# Fitting a nanobody to a mixed surface on O13800

How does a binder cover oily side chains without stranding the polar groups beside them? Our site, on the protein with UniProt accession O13800, mixes hydrophobic and acidic residues across helices, strands and loops. Burying the former is usually favorable, while the latter need new partners when they lose their water.

The target sequence is: MNQVTQFSGNSANLMLYWILKSYYSRFDRIMWIDTLGTFNPAALPLPCLEKTMLVRSFDAQGLKDAVDELESNLKSSEDQAYALCIDSFSNPIGLLMAQGNISFAHAFMMTLGRKCRILTRKFRLAVYLSTSLVYIKQLHLSKPALGNSWPFCLDHSYILEDQQHNKCLVHCNQSRKDLLGCSQLFLLLKGSFTHEYLTIDFYNGTPVSVSSKLHVSPSLYHSSTLNSPS

Our starting nanobody (VHH) is: DVQLVESGGGLVQPGGSLRLSCAASGRTFSSYAVGWFRQAPGKEREFIGAISGSGGSTYYAVSEKGRFTISRDNSKNTLYLQMNSLRPEDTAVYYCAADRGEFYTAYSEYDYWGQGTLVTVSS

Predicted structure:
């Protein structure tokens, strides 16, 4: 709550669904900004959907309009807890950058990001975003998109690394808490994450416990068991 | 002041499609956020979706699961609701509503309303 949290990687949107599935009872209202046209209502429980407003915004102006509308709603209902999910934040910004005025696109992005962070401080609002990864060949690593200034708009950043056998490793990339080097293993079952051991409270952005040890999952489903229906 | 008139309602078969129109009269339609609501018999008025004054964003109640599309034509001062895959439970009076510059999911926040158009979905 009261924080901007980013998830980056191919499974980042699945983490947004997991966040809502886990915490929807703590929110009065939810806004989902779908910038890719890929929102899947089957991924959420019906009680969660009933408090969710879907916004479809395929360009940077649409994304800004949606955040401005959220601000208006927050001012009208200051006692309500809100969640904002943006899947994906990087796509409409990337499209704006591709139009050729990089300085304008960067300023637009930073203004919007600062607004989101200010809103989380003024109101009962949690913001969860998805972004893409970019591969840096010279360093042999992937990092979140949107450049070096973007992290100043974030309280937490997590990188999702897809693993074999329906697993996803979540790395803490940036935190306002002392969580650097903390990792959690998630199981991907039927297009949804499950997790037996939670060491990070994504609602409050605080650790439940912090561990540098490799996480061992005791209740994995093997895909070979699921792939033999007949 | 803005005046709103819905049209395009009628009887349609289950699985059919229907396009509703909301004609606006008065100044500066493009400065208004405009929304669609419906009221089924014995139920409260329910938010369907809305569109920003610029048309840059559309907002939907997720309950229709992507079956509805909202658009506007500011040159004709008209708002549209395209409804596909209609079901008997979509039977309701459909209203358009407008608010200056902002919109909300709560019907009590809208100052301007049309009189409604009836949509009946039955075999």
């Amino acid at each position: 709550m009261n924080q901007v949290t980013q998830f980056s990687g191919n499974s980042a949107n699945l983490m947004l669904y997991w966040i809502l599935k886990s915490y929807y009872s703590r929110f009065d209202r939810i806004m989902w900004i779908d910038t890719l046209g890929t929102f899947n209502p089957a991924a959420l429980p019906l009680p969660c959907l009933e408090k969710t407003m879907l916004v479809r915004s395929f360009d940077a102006q649409g994304l800004k309009d949606a955040v401005d509308e959220l601000e208006s709603n927050l001012k009208s209902s200051e006692d309500q807890a809100y969640a904002l999910c943006i899947d994906s934040f990087s796509n409409p910004i990337g499209l704006l950058m591709a139009q050729g005025n990089i300085s304008f696109a960067h300023a637009f992005m930073m203004t919007l990001g600062r607004k989101c962070r200010i809103l989380t401080r003024k109101f009962r609002l949690a913001v969860y975003l998805s972004t893409s990864l970019v591969y840096i060949k010279q360093l042999h690593l992937s990092k979140p998109a949107l450049g070096n200034s973007w992290p100043f708009c974030l309280d937490h950043s997590y990188i999702l690394e897809d693993q074999q056998h329906n697993k996803c490793l979540v790395h803490c990339n940036q935190s306002r808490k002392d969580l650097l080097g903390c990792s959690q293993l998630f199981l991907l079952l039927k297009g949804s994450f499950t997790h037996e051991y939670l060491t990070i409270d994504f609602y409050n952005g605080t650790p439940v416990s912090v561990s540098s040890k490799l996480h061992v999952s005791p209740s994995l489903y093997h895909s070979s068991t699921l792939n033999s229906p007949s | 002041d803005v005046q709103l008139v819905e049209s395009g309602g009628g009887l349609v078969q289950p699985g059919g499609s229907l396009r509703l129109s909301c004609a606006a009269s008065g100044r500066t339609f493009s400065s208004y956020a405009v929304g669609w609501f419906r009221q089924a018999p014995g139920k409260e008025r329910e938010f369907i979706g809305a569109i920003s004054g610029s048309g840059g964003s559309t907002y939907y109640a997720v309950s229709e699961k992507g079956r509805f599309t909202i658009s506007r034509d500011n040159s004709k001062n008209t708002l549209y609701l395209q409804m596909n895959s209609l079901r008997p439970e979509d039977t309701a009076v459909y209203y358009c509503a407008a608010d200056r510059g902002e919109f909300y999911t709560a019907y009590s926040e809208y100052d301007y309303w049309g009189q409604g158009t009836l949509v009946t979905v039955s075999s």

Every structure and binding outcome here comes from computation, and none from measurement. Residues are numbered sequentially along each chain, without an antibody numbering scheme. All mutations are in the binder, which begins with no reliably modelled position on the target.

## Round 1: p.Glu102Phe/p.Phe103Thr/p.Ala106Leu

What effect on binding should we expect from p.Glu102Phe/p.Phe103Thr/p.Ala106Leu?

Prediction: None; the variant fares as poorly as the start.

All three positions lie in CDR3, the binder's third recognition loop. Neither design settles convincingly on the target, so we have no contacts to interpret. We keep the starting sequence.

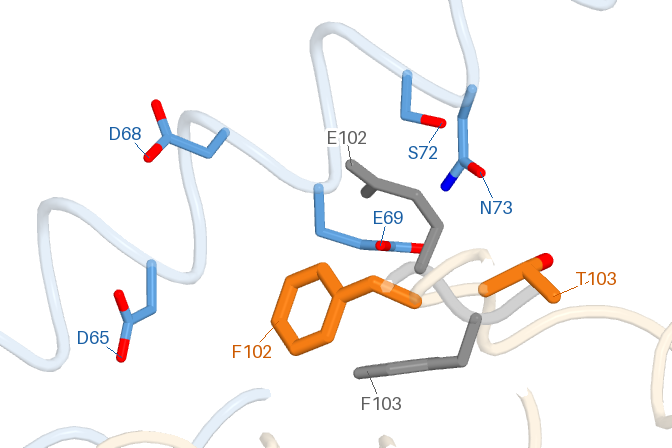
Binder mutations p.Phe103Thr/p.Glu102Phe, with old side chains in gray and new ones in orange, appear with target Asp65, Glu69 and Ser72 in blue. The close-ups each come from a single predicted structure, whose polar contacts are dashed; some don't hold up in repeat predictions, and the text doesn't count them.

## Round 2: p.Gly56Asn/p.Lys65Trp/p.Tyr104Leu

Does binding rise after p.Gly56Asn/p.Lys65Trp/p.Tyr104Leu?

Prediction: Yes, computed binding rises greatly.

A defined interface now appears. In CDR2, binder Asn56 hydrogen-bonds to target Asp59. In the framework, binder Trp65 rests against target Pro41, Leu54 and Arg56. In CDR3, binder Leu104 lies against target Glu69 and hydrogen-bonds to it through its own backbone.

An amide can donate a hydrogen bond to a carboxylate, and a broad indole can cover nonpolar surface, so either may contribute. The mutations arrive together, however, and we cannot divide the credit. All three enter the best design so far.

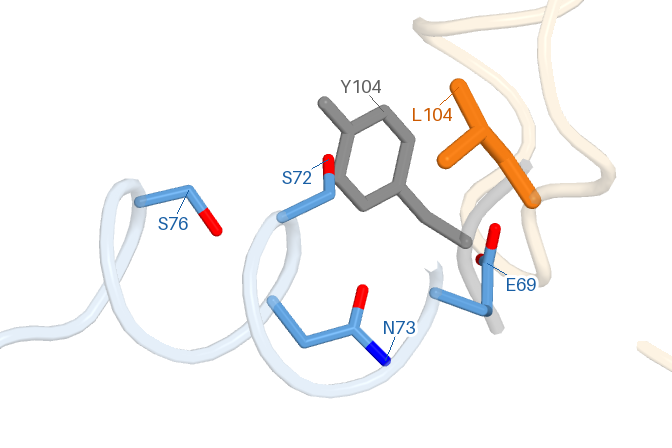
Binder mutation p.Tyr104Leu is shown with target Glu69, Ser72, Asn73 and Ser76.

## Round 3: p.Val62Leu/p.Trp65Tyr/p.Leu104Ala

True or false: against the best design so far, p.Val62Leu/p.Trp65Tyr/p.Leu104Ala changes binding very little?

Prediction: True, modelled binding is about the same.

At binder framework position 62, leucine keeps valine's contacts with target Phe39, Leu49, Thr52 and Leu54, but drops Met53. Binder Tyr65 leaves tryptophan's partners for target Leu46 and Leu49. Binder Ala104 loses target Glu69, which binder Phe103 now touches. Gains and losses may cancel, so no single mutation is shown to be neutral. We carry none forward.

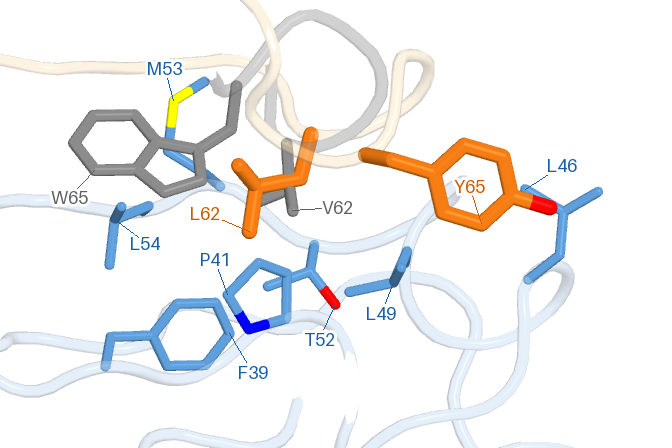
Binder mutations p.Val62Leu/p.Trp65Tyr are shown with target Phe39, Pro41, Leu46, Leu49 and Leu54.

## Round 4: p.Tyr59Phe

Can you say whether the binder attaches better after p.Tyr59Phe?

Prediction: No, it is expected to attach about as before.

In CDR2, binder Tyr59 lies against target Met53, Val55 and Glu69. Phenylalanine keeps these partners and adds target Ala66. This suggests that the hydroxyl contributes little overall. Tyrosine stays.

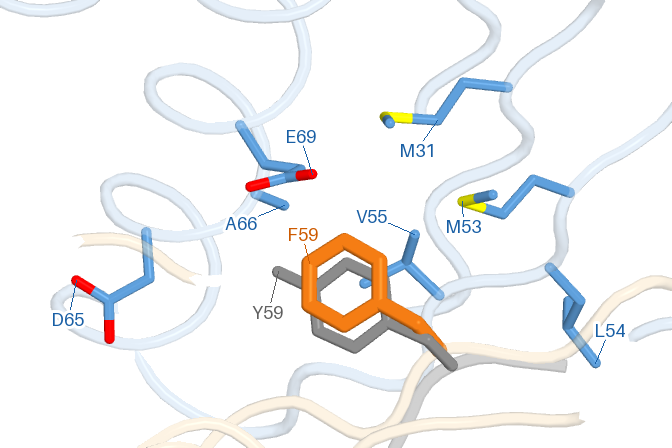
Binder mutation p.Tyr59Phe is shown with target Met53, Val55, Ala66 and Glu69.

## Round 5: p.Asn56Gly/p.Leu104Ala/p.Ala106Leu

In short, what should p.Asn56Gly/p.Leu104Ala/p.Ala106Leu do to binding?

Prediction: It is expected to diminish binding.

Binder Gly56 loses the hydrogen bond to target Asp59, binder Ala104 gives up target Glu69, and binder Leu106, like alanine before it, finds no lasting partner. The backbone bond between binder Val62 and target Thr52 also disappears. New CDR3 contacts apparently fail to make up for these losses, and we keep the round 2 design.

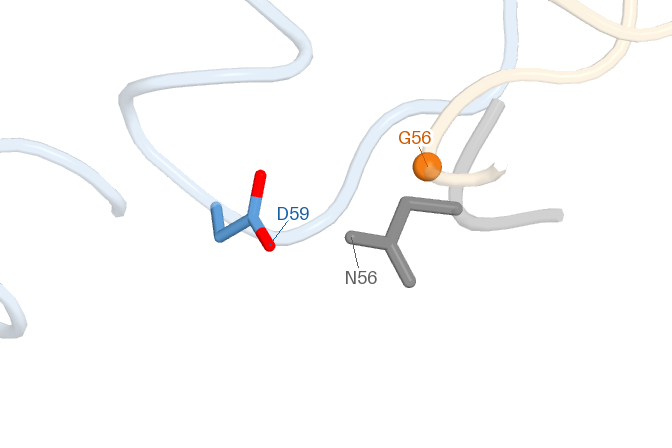
Binder mutation p.Asn56Gly is shown with target Asp59.

## Round 6: p.Val62Leu/p.Glu102Ser

Will binding rise with p.Val62Leu/p.Glu102Ser?

Prediction: Yes, modelled binding rises.

Binder Leu62 again sits among target Phe39, Leu49, Thr52 and Leu54, preserving the backbone bond to Thr52. Binder Glu102 only grazes target Asp68 and Glu69, and its serine replacement just brushes Glu69.

Removing a negative charge near these acids may ease repulsion, and leucine may fill the hydrophobic patch more fully. Neither mutation is tested alone, and the same leucine is part of the unchanged result in round 3. Both join the best design so far.

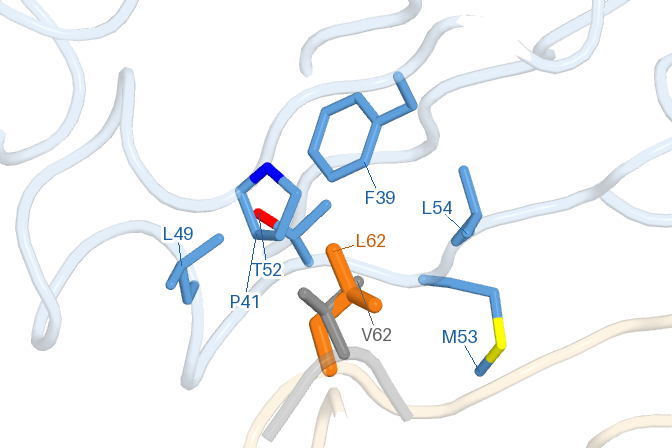
Binder mutation p.Val62Leu is shown with target Phe39, Leu49, Thr52 and Leu54.

## Round 7: p.Ser57Glu

Is it true that p.Ser57Glu makes little difference to binding?

Prediction: False, computed binding deteriorates sharply.

In CDR2, binder Ser57 hydrogen-bonds to the target's own Ser57. Glutamate loses that bond and reaches target Val55 and Asp65, bringing two negative charges close together. Farther away, binder Trp65 loses target Pro41. Repulsion and the missing hydrogen bond are the likely causes. Serine stays.

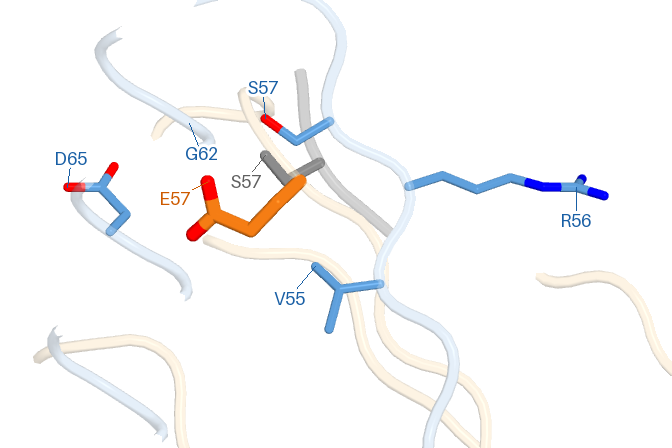
Binder mutation p.Ser57Glu is shown with target Val55, Ser57 and Asp65.

## Round 8: p.Trp65Tyr/p.Ala106Phe

Would you say the binder attaches better after p.Trp65Tyr/p.Ala106Phe?

Prediction: No, in the model it probably attaches less well.

Binder Tyr65 exchanges tryptophan's contact with target Pro41 for Leu46 and Leu49. Binder Phe106 reaches target Arg29, Met31, Met53 and Asn73, where alanine has no stable contact. Meanwhile, binder Leu104 loses its backbone bond to target Glu69, and binder Thr105 loses target Met53. The added ring may gain its contacts at its neighbors' expense, though tyrosine could also be responsible. We adopt neither.

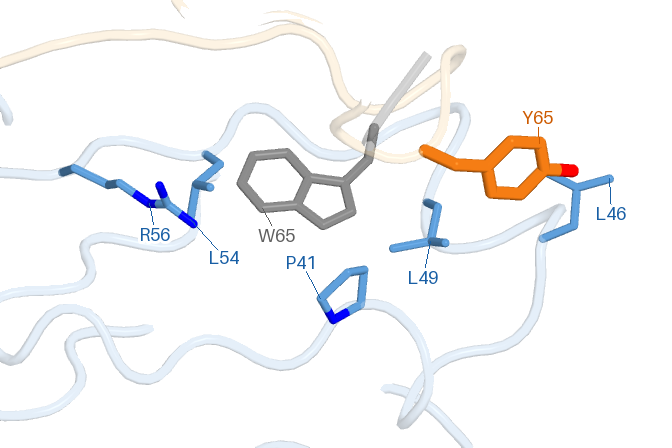
Binder mutation p.Trp65Tyr is shown with target Pro41, Leu46, Leu49 and Leu54.

## Round 9: p.Gly53Ser/p.Phe103Arg

What is the expected effect of p.Gly53Ser/p.Phe103Arg?

Prediction: It is expected to enhance binding slightly.

Binder position 53, in CDR2, makes no sustained target contact as glycine or serine. Binder Arg103 leans on target Ser72, as phenylalanine does. The contacts therefore do not explain the gain, although a positive charge might suit this acidic neighborhood. Both mutations pass into the best design so far.

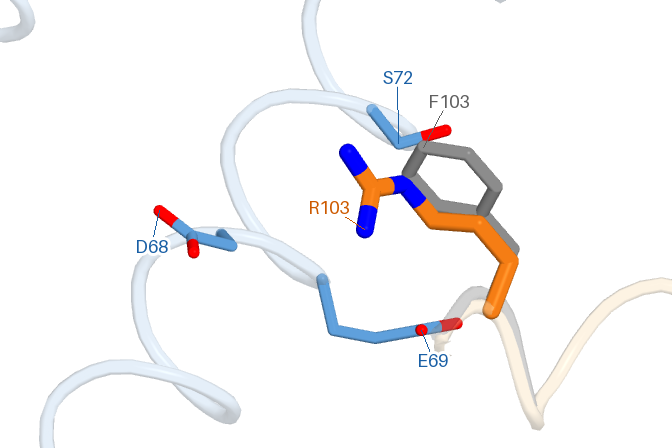
Binder mutation p.Phe103Arg is shown with target Asp68, Glu69 and Ser72.

## Round 10: p.Asn56Ser

Does p.Asn56Ser raise binding?

Prediction: No, computed binding falls.

Binder Asn56 both touches target Asp59 and hydrogen-bonds to it, whereas serine only skims that region. Binder Trp65 also loses target Pro41, and binder Arg103 loses target Ser72. Here we have position 56 in isolation, and can infer that the longer amide suits this target loop better than a short hydroxyl. Asparagine stays.

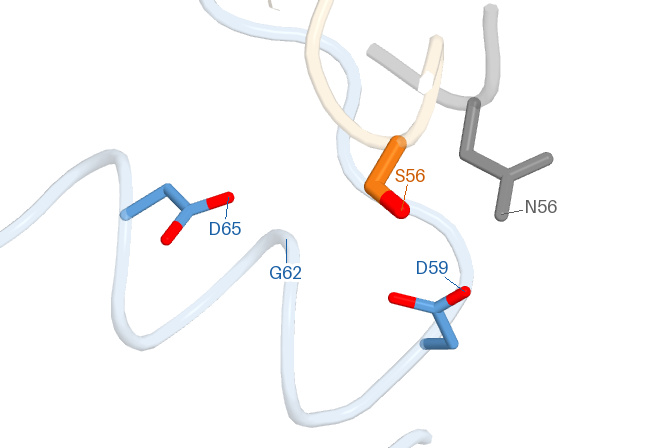
Binder mutation p.Asn56Ser is shown with target Asp59, Gly62 and Asp65.

## Round 11: p.Thr105Lys

True or false: p.Thr105Lys leaves binding close to that of the best design so far?

Prediction: True, modelled binding hardly moves.

In CDR3, binder Thr105 touches target Met53 and Glu69, bonding to the latter through both backbone and side chain. Lysine scarcely meets that glutamate, despite their opposite charges, and binder Asn56 loses its bond to target Asp59. However, binder Arg103 gains a salt bridge to target Glu69, which may compensate. We keep threonine.

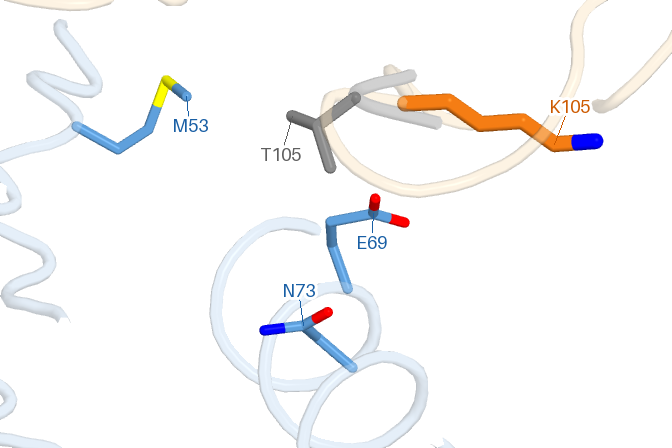
Binder mutation p.Thr105Lys is shown with target Met53, Glu69 and Asn73.

## Round 12: p.Tyr59Phe

In the present background, does the binder attach better after p.Tyr59Phe?

Prediction: No, expected attachment is much as before.

Binder Phe59 retains tyrosine's contacts with target Val55 and Glu69 and adds Met53 and Ala66. Binder Ser52 and Ser54 gain hydrogen bonds to target Asp65, while binder Thr105 loses its bonds to target Glu69. The exchange appears even, and tyrosine again stays.

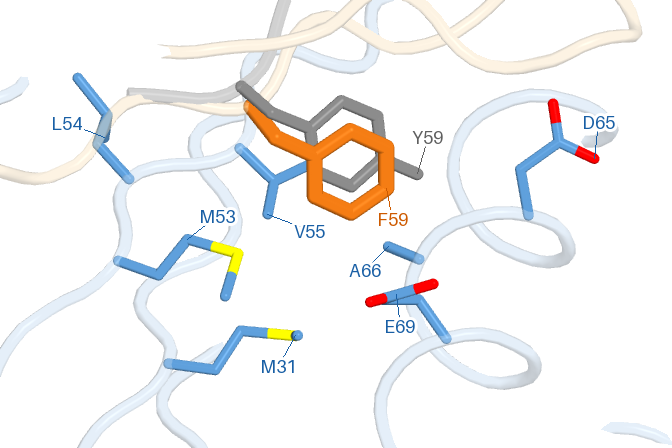
Binder mutation p.Tyr59Phe is shown with target Met53, Val55, Asp65, Ala66 and Glu69.

## Round 13: p.Asn56Ser/p.Trp65Tyr/p.Ser102Tyr

Briefly, how should p.Asn56Ser/p.Trp65Tyr/p.Ser102Tyr affect binding?

Prediction: It is expected to weaken binding.

Binder Ser56 does hydrogen-bond to target Asp59 this time, but lacks asparagine's packing. Binder Tyr65 trades target Pro41 and Leu54 for Leu46, and binder Tyr102 is, like serine, hardly engaged. The decline agrees with round 10, though we cannot assign it to one mutation. We keep none of them.

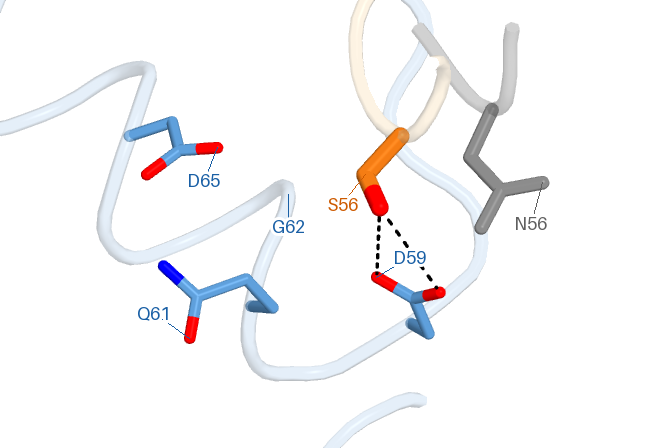
Binder mutation p.Asn56Ser is shown with target Asp59, Gln61, Gly62 and Asp65.

## Round 14: p.Ser57Thr/p.Tyr59Phe

Does binding go up after p.Ser57Thr/p.Tyr59Phe?

Prediction: No, modelled binding goes down.

Binder Thr57 keeps the hydrogen bond to target Ser57 and adds packing there and on target Gly62. Binder Phe59 adds target Ala66 to tyrosine's partners. Yet binder Asn56 loses its bond to target Asp59, and binder Leu62 loses target Phe39 and Leu49. Since p.Tyr59Phe alone changes little, suspicion falls on threonine, whose extra methyl group may shift the binder. Neither mutation is kept.

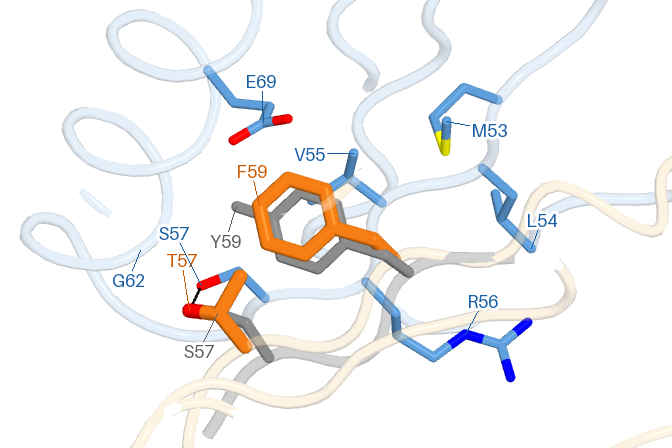
Binder mutations p.Tyr59Phe/p.Ser57Thr are shown with target Val55, Ser57, Gly62 and Glu69.

## What does this target want from a binder?

The best design overall comes from round 9 and carries p.Gly53Ser/p.Gly56Asn/p.Val62Leu/p.Lys65Trp/p.Glu102Ser/p.Phe103Arg/p.Tyr104Leu. It is predicted to bind far better than the start, with moderate confidence in the modelled interface.

Its sequence is: DVQLVESGGGLVQPGGSLRLSCAASGRTFSSYAVGWFRQAPGKEREFIGAISSSGNSTYYALSEWGRFTISRDNSKNTLYLQMNSLRPEDTAVYYCAADRGSRLTAYSEYDYWGQGTLVTVSS

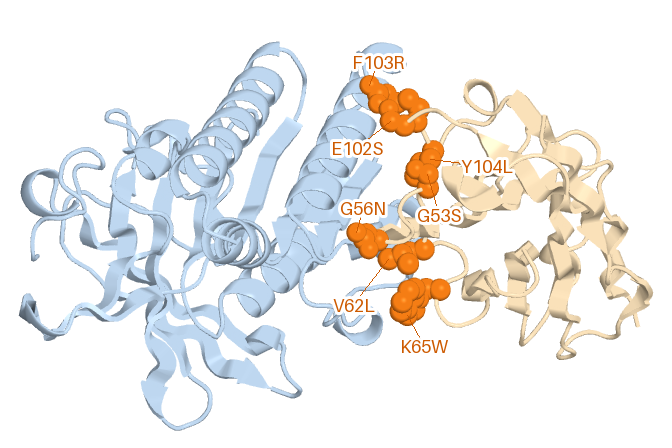
The whole final complex shows the target in pale blue and the binder in pale orange, with side chains that differ from the start as orange spheres.

The predictions favor an interface carried largely by CDR2 and the adjoining framework. Binder Thr58, Tyr60 and Leu62 pair backbone to backbone with target Arg56, Leu54 and Thr52, respectively, while binder Phe47 covers target Met53.

Around that pairing, they favor asparagine at binder position 56 for target Asp59, a small serine at binder 57, and either tyrosine or phenylalanine at binder 59. The hydrophobic patch suits an aliphatic side chain at binder 62 and probably tryptophan at binder 65, although neither is tested alone. In CDR3, binder Leu104 and Thr105 supply hydrogen bonds to target Glu69, and the favored design has a neutral residue at binder 102 and a positive one at 103.

The predictions argue most strongly against glutamate at binder 57, beside target Asp65. They also disfavor shortening binder Asn56 and, less certainly, branching at binder 57. Added contacts are no guarantee of better predicted binding, so weigh each against what is lost elsewhere.